Antibody Fv variants against damage-inducible protein DinB

Target sequence: MSALTLLRSLFAYQAWANDELLEKLESLDQHVHNEERHAAIRLIHHNHVVARIFSAHLGGASHGYSADNTADTPALAELRAAVATSDRWYLDYLEILSPPHLSEPVAFTFTDGDKGCMTRQEMLTHVVLHGGYHRGEIGRILAQLSITPQWDTFAVHLHQAEPTRATFIHMDAQRTL

Starting Fv: VH: QVQLQESGPGLVKPSETLSLTCTVSGFTLSGQFWHWVRQAPGKGLEWLGVINAIGATTYNTPFTSRLTISVDTSKNQFSLKLSSVTAADTAVYYCARSDPRYFDHWGQGTLVTVSS VL: EIVLTQSPDFQSVTPKEKVTITCRASQSVGTDLHWYQQKPDQSPKLLIKHASTLVSGIPSRFSGSGSGTDFTLTINSLEAEDAATYYCQQLLRLRGTFGQGTKLEIK

The two are predicted to dock like this:
Amino acid sequence: MSALTLLRSLFAYQAWANDELLEKLESLDQHVHNEERHAAIRLIHHNHVVARIFSAHLGGASHGYSADNTADTPALAELRAAVATSDRWYLDYLEILSPPHLSEPVAFTFTDGDKGCMTRQEMLTHVVLHGGYHRGEIGRILAQLSITPQWDTFAVHLHQAEPTRATFIHMDAQRTL
Amino acid sequence: QVQLQESGPGLVKPSETLSLTCTVSGFTLSGQFWHWVRQAPGKGLEWLGVINAIGATTYNTPFTSRLTISVDTSKNQFSLKLSSVTAADTAVYYCARSDPRYFDHWGQGTLVTVSS
Amino acid sequence: EIVLTQSPDFQSVTPKEKVTITCRASQSVGTDLHWYQQKPDQSPKLLIKHASTLVSGIPSRFSGSGSGTDFTLTINSLEAEDAATYYCQQLLRLRGTFGQGTKLEIK
């Protein structure tokens, strides 16, 4: 499996995980769980802002953010639409790339003014890891409310999206057993 | 306001190369996907290919041997070259932007006729 | 390649009628199916994005529905200005296809 193929799979997972989580948050009674719902929305919005910042660096664009955590809190329906659009952008970006593009270093400026340089694959990997980090925080918020978080891990995604994987037989391993 | 404008020769001889440029104004090429689509007279829309600002491309399968899409970010332009043209390549050629999976902006289209 | 098949190819309609145009995809596109209107000698104009989301500035008589492989564009109470050719489109994995088109004419 190439790095490009793996990154495509990870971003397909992230799009699924984001949508599952946003759907879960939409199902919460906002009058009962207002503070926790707000905190979760803030965390997803932070993930979204970071994704938009890195999409600008990856695409050679300006982004206009002065910080990676903003004071505003969007409406949940607006955030869900924006996250879906951003996830689609990443999937399409990864679809058009070739392996040499992944290795290219990209110079950029952090929102605090510090200079950085990362390869495209390092930037893409950061966006996926950062996304999971904060989705984990939301999972803990839900657990503290005695609400079972969705099983939204990469292994679950692969199992559900590619059900034929369960029929895979490693013939060499079976022959030696 | 985002505008796309196709330019190039309206007449191309068979076996030669069709060359068009799309000039984008009101928006930079960065961060978006830029497409060529064509429509033969009386026919439907046919997607040709896509480019982004870093020069990465994907072409429709029948065109992979003849089509080149390129980008010049300093001029805010992207271009199409289609080699070895025949009368079947006579069409209105559109440039378009996607964001990310629907075409929200189109050029006005330019007719290119392939004729000896 | 994802083939999009529209039905009907052509329809002659009376003003104020309801018009239904279908698009069938050869494989699932989720909700990433989009609808365009094209009038003679004009560029296509986006009507509906993501199967059902009406684009700002498009009259509310236009609506879309469907997911997966089967999609519908509806024009509720047709107006004379709606005489045009309509296309469905997908761009999954940045490999675009269009339906063959549906031409609407006014009786």
């Amino acid at each position: 499996m190439s790095a490009l193929t793996l990154l495509r799979s990870l971003f397909a997972y992230q799009a699924w995980a984001n949508d599952e989580l946003l759907e879960k948050l939409e199902s919460l009674d906002q009058h009962v769980h207002n503070e926790e719902r707000h905190a979760a929305i803030r965390l997803i919005h932070h993930n979204h802002v970071v994704a938009r910042i890195f999409s600008a660096h990856l695409g050679g664009a300006s982004h206009g953010y002065s910080a990676d955590n903003t004071a505003d809190t969007p409406a949940l329906a607006e955030l869900r639409a924006a996250v879906a659009t951003s996830d689609r952008w990443y999937l399409d970006y990864l679809e058009i790339l070739s392996p040499p593009h992944l290795s290219e270093p990209v110079a950029f400026t952090f929102t605090d003014g510090d200079k950085g340089c990362m390869t495209r694959q390092e930037m893409l990997t950061h966006v996926v890891l950062h996304g999971g980090y904060h989705r984990g925080e939301i999972g803990r918020i839900l657990a503290q409310l005695s609400i079972t978080p969705q099983w939204d891990t990469f292994a679950v995604h692969l199992h559900q999206a590619e059900p034929t994987r369960a029929t895979f037989i490693h013939m060499d391993a079976q022959r030696t057993l | 306001q985002v505008q796309l404008q196709e330019s190039g020769p309206g007449l191309v001889k068979p076996s030669e190369t069709l060359s068009l440029t799309c000039t984008v104004s009101g928006f930079t090429l960065s961060g978006q996907f830029w497409h060529w689509v064509r429509q033969a007279p009386g026919k439907g829309l046919e997607w040709l290919g896509v480019i982004n600002a870093i020069g990465a491309t994907t072409y429709n399968t029948p065109f992979t041997s003849r089509l080149t899409i390129s980008v010049d970010t300093s001029k805010n332009q992207f271009s199409l070259k289609l080699s070895s043209v025949t009368a079947a390549d006579t069409a209105v050629y559109y440039c378009a932007r996607s964001d990310p999976r629907y075409f929200d902006h189109w050029g006005q289209g330019t007719l290119v006729t392939v004729s000896s | 390649e994802i083939v999009l098949t529209q039905s009907p190819d052509f329809q002659s309609v009376t003003p104020k009628e309801k018009v239904t145009i279908t698009c069938r995809a050869s494989q699932s596109v989720g909700t990433d199916l989009h609808w365009y209107q094209q009038k003679p000698d004009q560029s296509p104009k986006l009507l509906i994005k993501h199967a059902s989301t009406l684009v700002s500035g498009i009259p509310s008589r236009f609506s879309g529905s469907g997911s997966g492989t089967d999609f519908t564009l509806t024009i509720n109470s047709l107006e004379a200005e709606d005489a045009a050719t309509y296309y469905c489109q997908q761009l999954l994995r940045l490999r675009g296809t269009f339906g063959q088109g549906t031409k609407l004419e006014i009786k």

The site was mainly a helical stretch of DinB from Arg88 to Ile96, where Trp89, Tyr93 and Ile96 lay among the charged Arg88, Asp92 and Glu95. The antibody also reached DinB His101, Arg120 and a loop around Gly60. All structures and outcomes here were computed, so statements about binding describe the quality of a predicted interface and rest on no experiment. Antibody residues are marked heavy or light, the rest belong to DinB, and numbering is sequential along each chain. The starting Fv served as the first lead.

Variant 1. Heavy Pro100→Thr in CDR-H3 was paired with light Thr31→Trp in CDR-L1. The proline had rested against Arg88 and Trp89, while light Thr31 only grazed Arg88. Predicted affinity was lower. Heavy Thr100 touched Thr85 instead, and the new tryptophan found no stable partner. Losing the proline's packing may have mattered, but the edits were not tested separately.

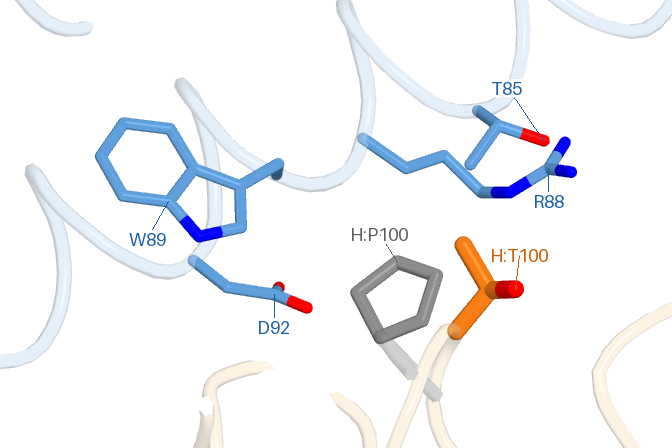
Heavy Pro100→Thr, with the old side chain in gray, the new one in orange, and DinB Thr85, Arg88, Trp89 and Asp92 in blue. The close-ups each come from a single predicted structure, whose polar contacts are dashed; some don't hold up in repeat predictions, and the text doesn't count them.

Variant 2. Heavy Ala56→Ile enlarged a CDR-H2 residue that lay against Ile96. The edit was predicted to impair binding severely. The antibody could no longer be placed reliably on DinB, possibly because a branched side chain did not fit where a methyl group had.

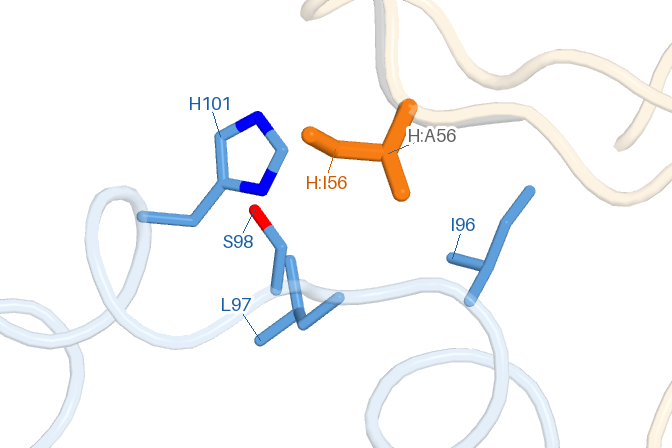
Heavy Ala56→Ile, overlaid on the earlier pose near DinB Ile96, Leu97, Ser98 and His101.

Variant 3. Light Leu94→Phe put an aromatic ring in CDR-L3, where leucine had contacted Asp92 and Ile96. This variant was far inferior by the score. Its binding geometry was uncertain, but the rigid ring may have been too broad for the space beside the helix.

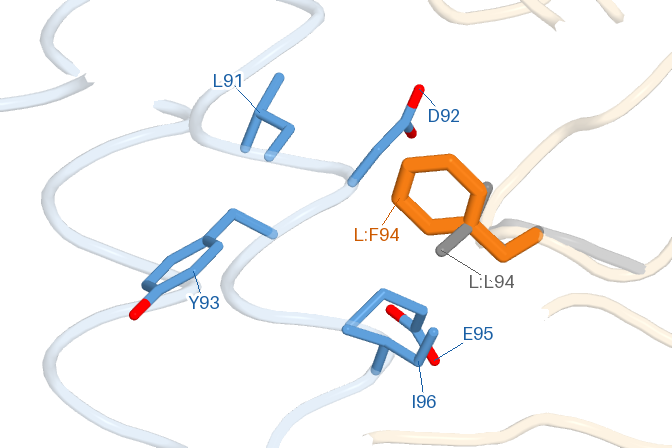
Light Leu94→Phe, overlaid on the earlier pose near DinB Asp92, Glu95 and Ile96.

Variant 4. Heavy Phe33→Ile in CDR-H1 came with light Arg93→Gly in CDR-L3. The phenylalanine had nestled among Trp89, Asp92, Tyr93 and Ile96, and the arginine had lain along Glu95. The pair was predicted to be strongly deleterious, and no dependable model of the complex emerged. Removing the central ring, the long basic side chain or both could account for this.

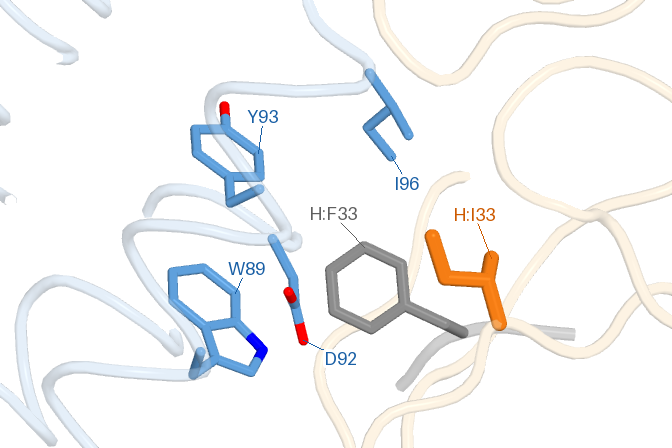
Heavy Phe33→Ile among DinB Trp89, Asp92, Tyr93 and Ile96.

Variant 5. Light Arg93→Val changed only the arginine beside Glu95. Predicted affinity was much lower, and the antibody's placement was unresolved. A short, nonpolar side chain probably offered neither the reach nor the charge to complement the glutamate.

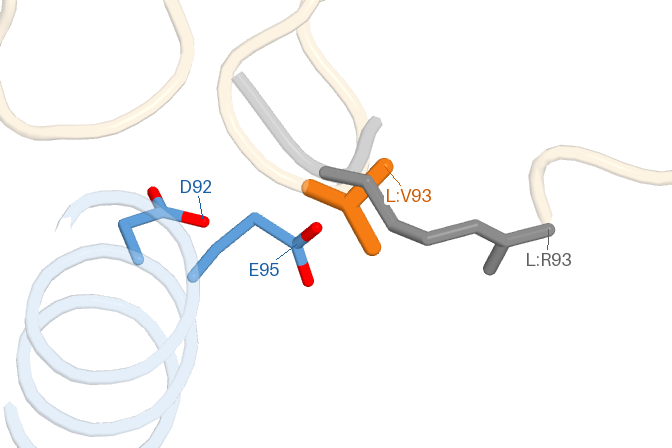
Light Arg93→Val, overlaid on the earlier pose beside DinB Asp92 and Glu95.

Variant 6. Light Leu94→Met replaced the leucine on Asp92 and Ile96 with an unbranched side chain. It was predicted to be neutral and was not kept. Methionine preserved those contacts and added Glu95, while heavy Asn52 met Ile96. Its flexibility may have let it fit where phenylalanine apparently could not, though the added contacts brought no clear gain.

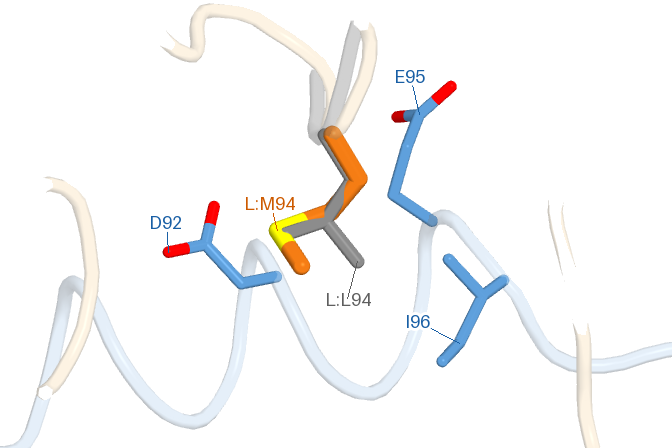
Light Leu94→Met beside DinB Asp92, Glu95 and Ile96.

Variant 7. Light Arg93→Lys exchanged one basic residue for another against Glu95. The edit was predicted to be harmless but offered no advantage, so the starting Fv remained the current lead. Lysine still touched Glu95, although heavy Ser30 lost its packing against Gly60. Set beside valine, this suggested that length and positive charge mattered more than arginine's particular head group.

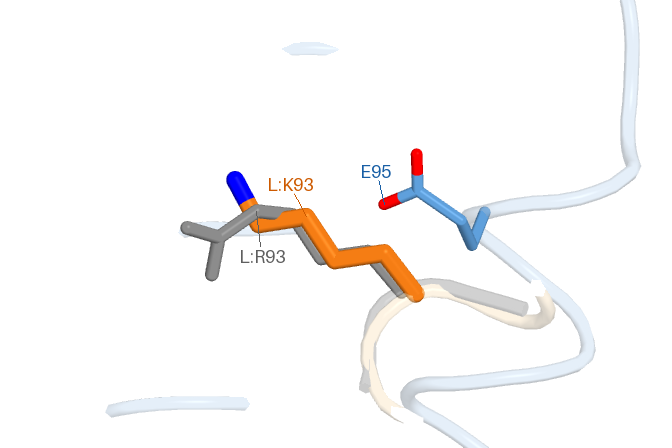
Light Arg93→Lys next to DinB Glu95.

Variant 8. Heavy Arg101→Asp in CDR-H3 was combined with light Asp32→Glu in CDR-L1. The arginine had formed a salt bridge with Asp92 while lying against the like-charged Arg88, and light Asp32 had bridged to Arg88. Together the edits were predicted to be very harmful. No trustworthy pose was obtained. Placing a negative charge opposite Asp92 was a plausible cause, though the longer light-chain acid may have contributed.

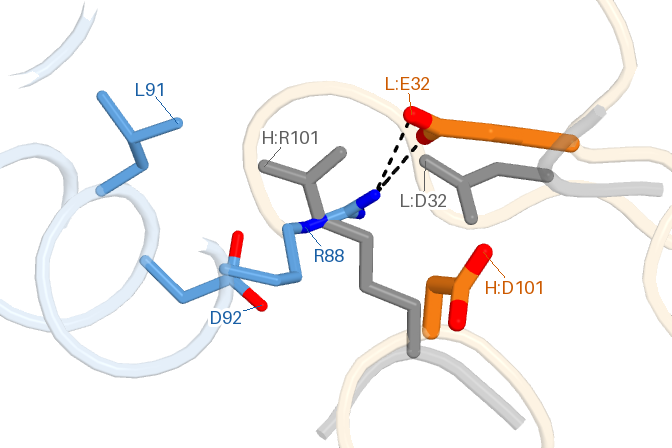
Heavy Arg101→Asp and light Asp32→Glu around DinB Arg88, Leu91 and Asp92.

Variant 9. Heavy Thr58→Lys lengthened a CDR-H2 residue that had only brushed Ile96. The edit was predicted to improve binding, and this variant became the current lead. Lysine formed a salt bridge with Glu95, and heavy Asn52 settled against Ile96. The gain probably came from giving a nearly idle position a charge that could reach the glutamate.

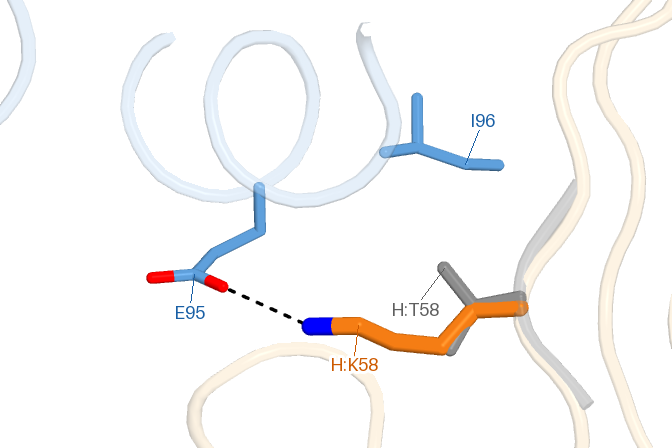
Heavy Thr58→Lys near DinB Glu95 and Ile96.

Variant 10. Heavy Lys58→Arg altered the residue now bridging to Glu95. The variant was inferior by the score, so lysine stayed. Arginine kept the bridge, pressed against Glu95 and hydrogen-bonded to its backbone, and light His50 gained a hydrogen bond to Arg88. However, heavy Phe33, Val50 and Asn52 all lost their packing on Ile96. Accommodating the larger head group seemed to cost more than the polar contacts returned.

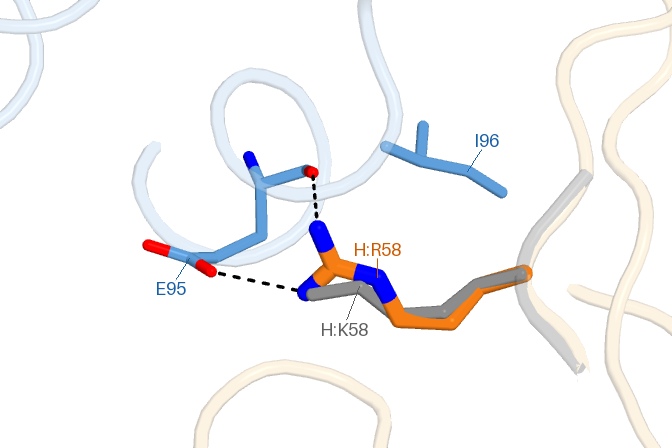
Heavy Lys58→Arg near DinB Glu95 and Ile96.

Variant 11. Heavy Ser30→Gly in CDR-H1 was joined by light Leu94→Met. The serine had touched Gly60 and Ala61 and hydrogen-bonded to the Gly60 backbone; the leucine had sat on Asp92 and Ile96. Predicted affinity was higher, and both edits entered the current lead. Glycine only skimmed the DinB loop, while methionine again added Glu95. Heavy Ile54 gained contact with Tyr93 and heavy Lys58 hydrogen-bonded to the Glu95 backbone, though heavy Val50 left Ile96. Since methionine alone had been neutral in the starting Fv, the glycine or the combination may have let the interface reseat.

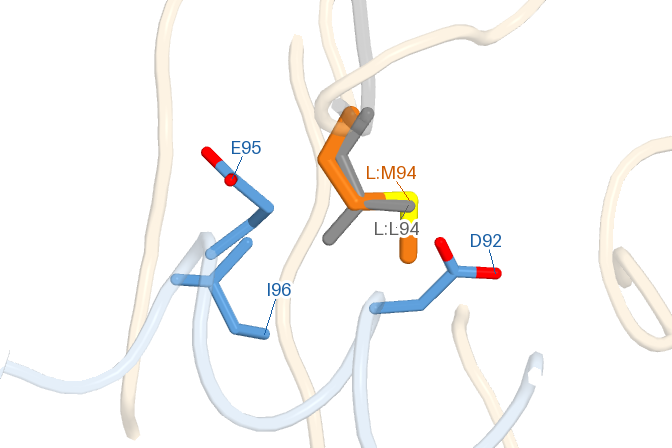
Light Leu94→Met with DinB Asp92, Glu95 and Ile96.

Variant 12. Heavy Arg101→Lys changed the side chain that lay against Arg88 and bridged to Asp92. It was predicted to be deleterious and was dropped. Lysine made the same contacts, so these did not explain the result. Arginine's flat guanidinium group may pair with the carboxylate in a better geometry.

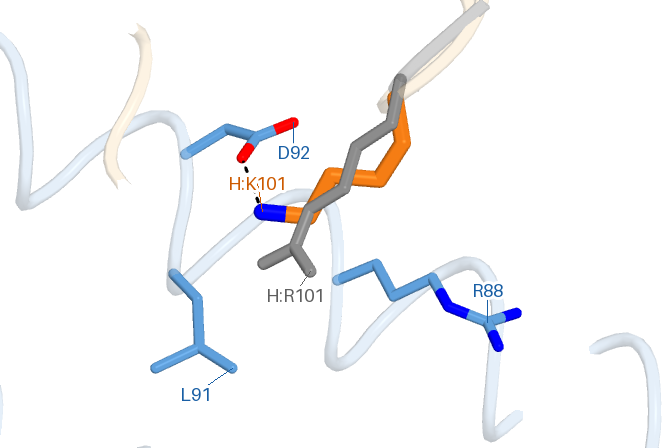
Heavy Arg101→Lys beside DinB Arg88, Leu91 and Asp92.

Variant 13. Heavy Lys58→Phe and light Arg93→Phe placed aromatic rings around Glu95, which the lysine had held by a salt bridge and a backbone hydrogen bond, with the arginine alongside. Predicted affinity was far lower, and the complex could not be modelled with confidence. The glutamate presumably lost its positive partners, although neither edit's share could be assigned.

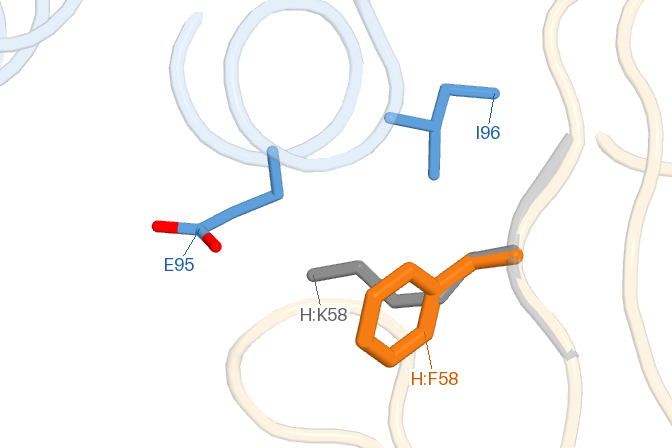
Heavy Lys58→Phe, overlaid on the earlier pose near DinB Glu95 and Ile96.

Variant 14. Heavy Pro100→Asp introduced an acid where proline had been resting on Arg88. The edit was predicted to be beneficial and was carried into the current lead. Aspartate formed a salt bridge with Arg88 and both touched and hydrogen-bonded to Thr85. Threonine had also reached Thr85 in variant 1, but without these polar bonds, which likely supplied the gain.

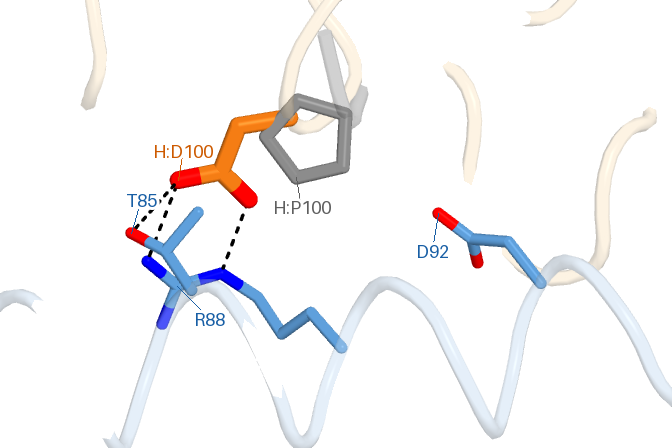
Heavy Pro100→Asp beside DinB Thr85, Arg88 and Asp92.

Variant 15. Heavy Asp100→Glu and heavy Arg101→Tyr changed adjacent CDR-H3 residues, the first bonded to Thr85 and Arg88, the second bridged to Asp92. By the score, this variant was far inferior to the current lead. Glutamate reproduced the aspartate's contacts, whereas tyrosine lay on Arg88 and Asp92 with no salt bridge, and heavy Ile54 lost His101. The missing bridge was the likeliest cause, but a cost from the longer acid could not be excluded.

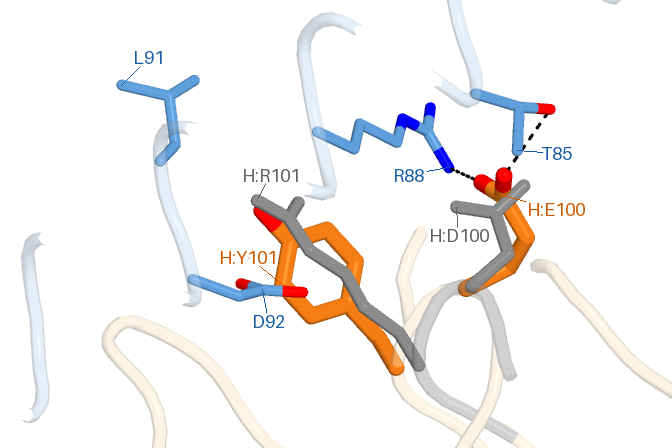
Heavy Asp100→Glu and heavy Arg101→Tyr with DinB Thr85, Arg88, Leu91 and Asp92.

The best design was variant 14, which carried heavy Ser30→Gly, heavy Thr58→Lys, heavy Pro100→Asp and light Leu94→Met. It was far superior to the starting Fv by the score, and its interface was predicted with confidence.

Final Fv: VH: QVQLQESGPGLVKPSETLSLTCTVSGFTLGGQFWHWVRQAPGKGLEWLGVINAIGATKYNTPFTSRLTISVDTSKNQFSLKLSSVTAADTAVYYCARSDDRYFDHWGQGTLVTVSS VL: EIVLTQSPDFQSVTPKEKVTITCRASQSVGTDLHWYQQKPDQSPKLLIKHASTLVSGIPSRFSGSGSGTDFTLTINSLEAEDAATYYCQQLLRMRGTFGQGTKLEIK

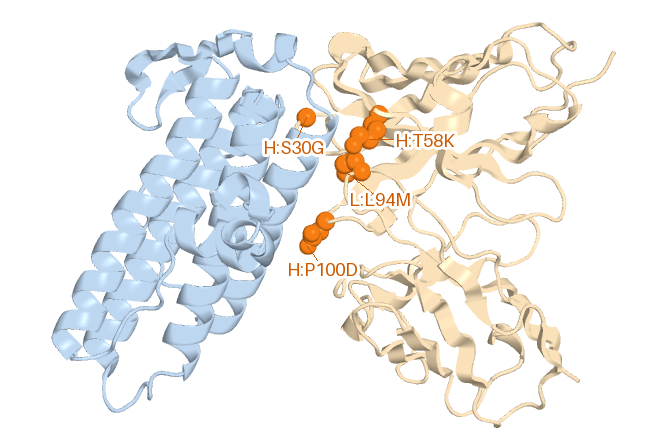
The whole final complex, with DinB in pale blue, the Fv in pale orange and the side chains that differ from the start as orange spheres.

The predictions favored a binder that matched the charges along the DinB helix: aspartate at heavy 100 for Arg88 and Thr85, arginine at heavy 101 for Asp92, and lysine at heavy 58 plus arginine or lysine at light 93 for Glu95. These surrounded a largely nonpolar center, where heavy Phe33 covered Trp89, Tyr93 and Ile96, and heavy Ile54 met Tyr93, His101 and Arg120. Beside Ile96, the preference was for a small alanine at heavy 56 and leucine or methionine at light 94. Glycine at heavy 30 was supported only as part of a pair of edits.

The predictions argued against crowding Ile96 with isoleucine at heavy 56 or phenylalanine at light 94, and against removing the positive charges facing Asp92 and Glu95. Keeping the charge was not always enough, since exchanging lysine and arginine lowered predicted affinity at both heavy 58 and heavy 101.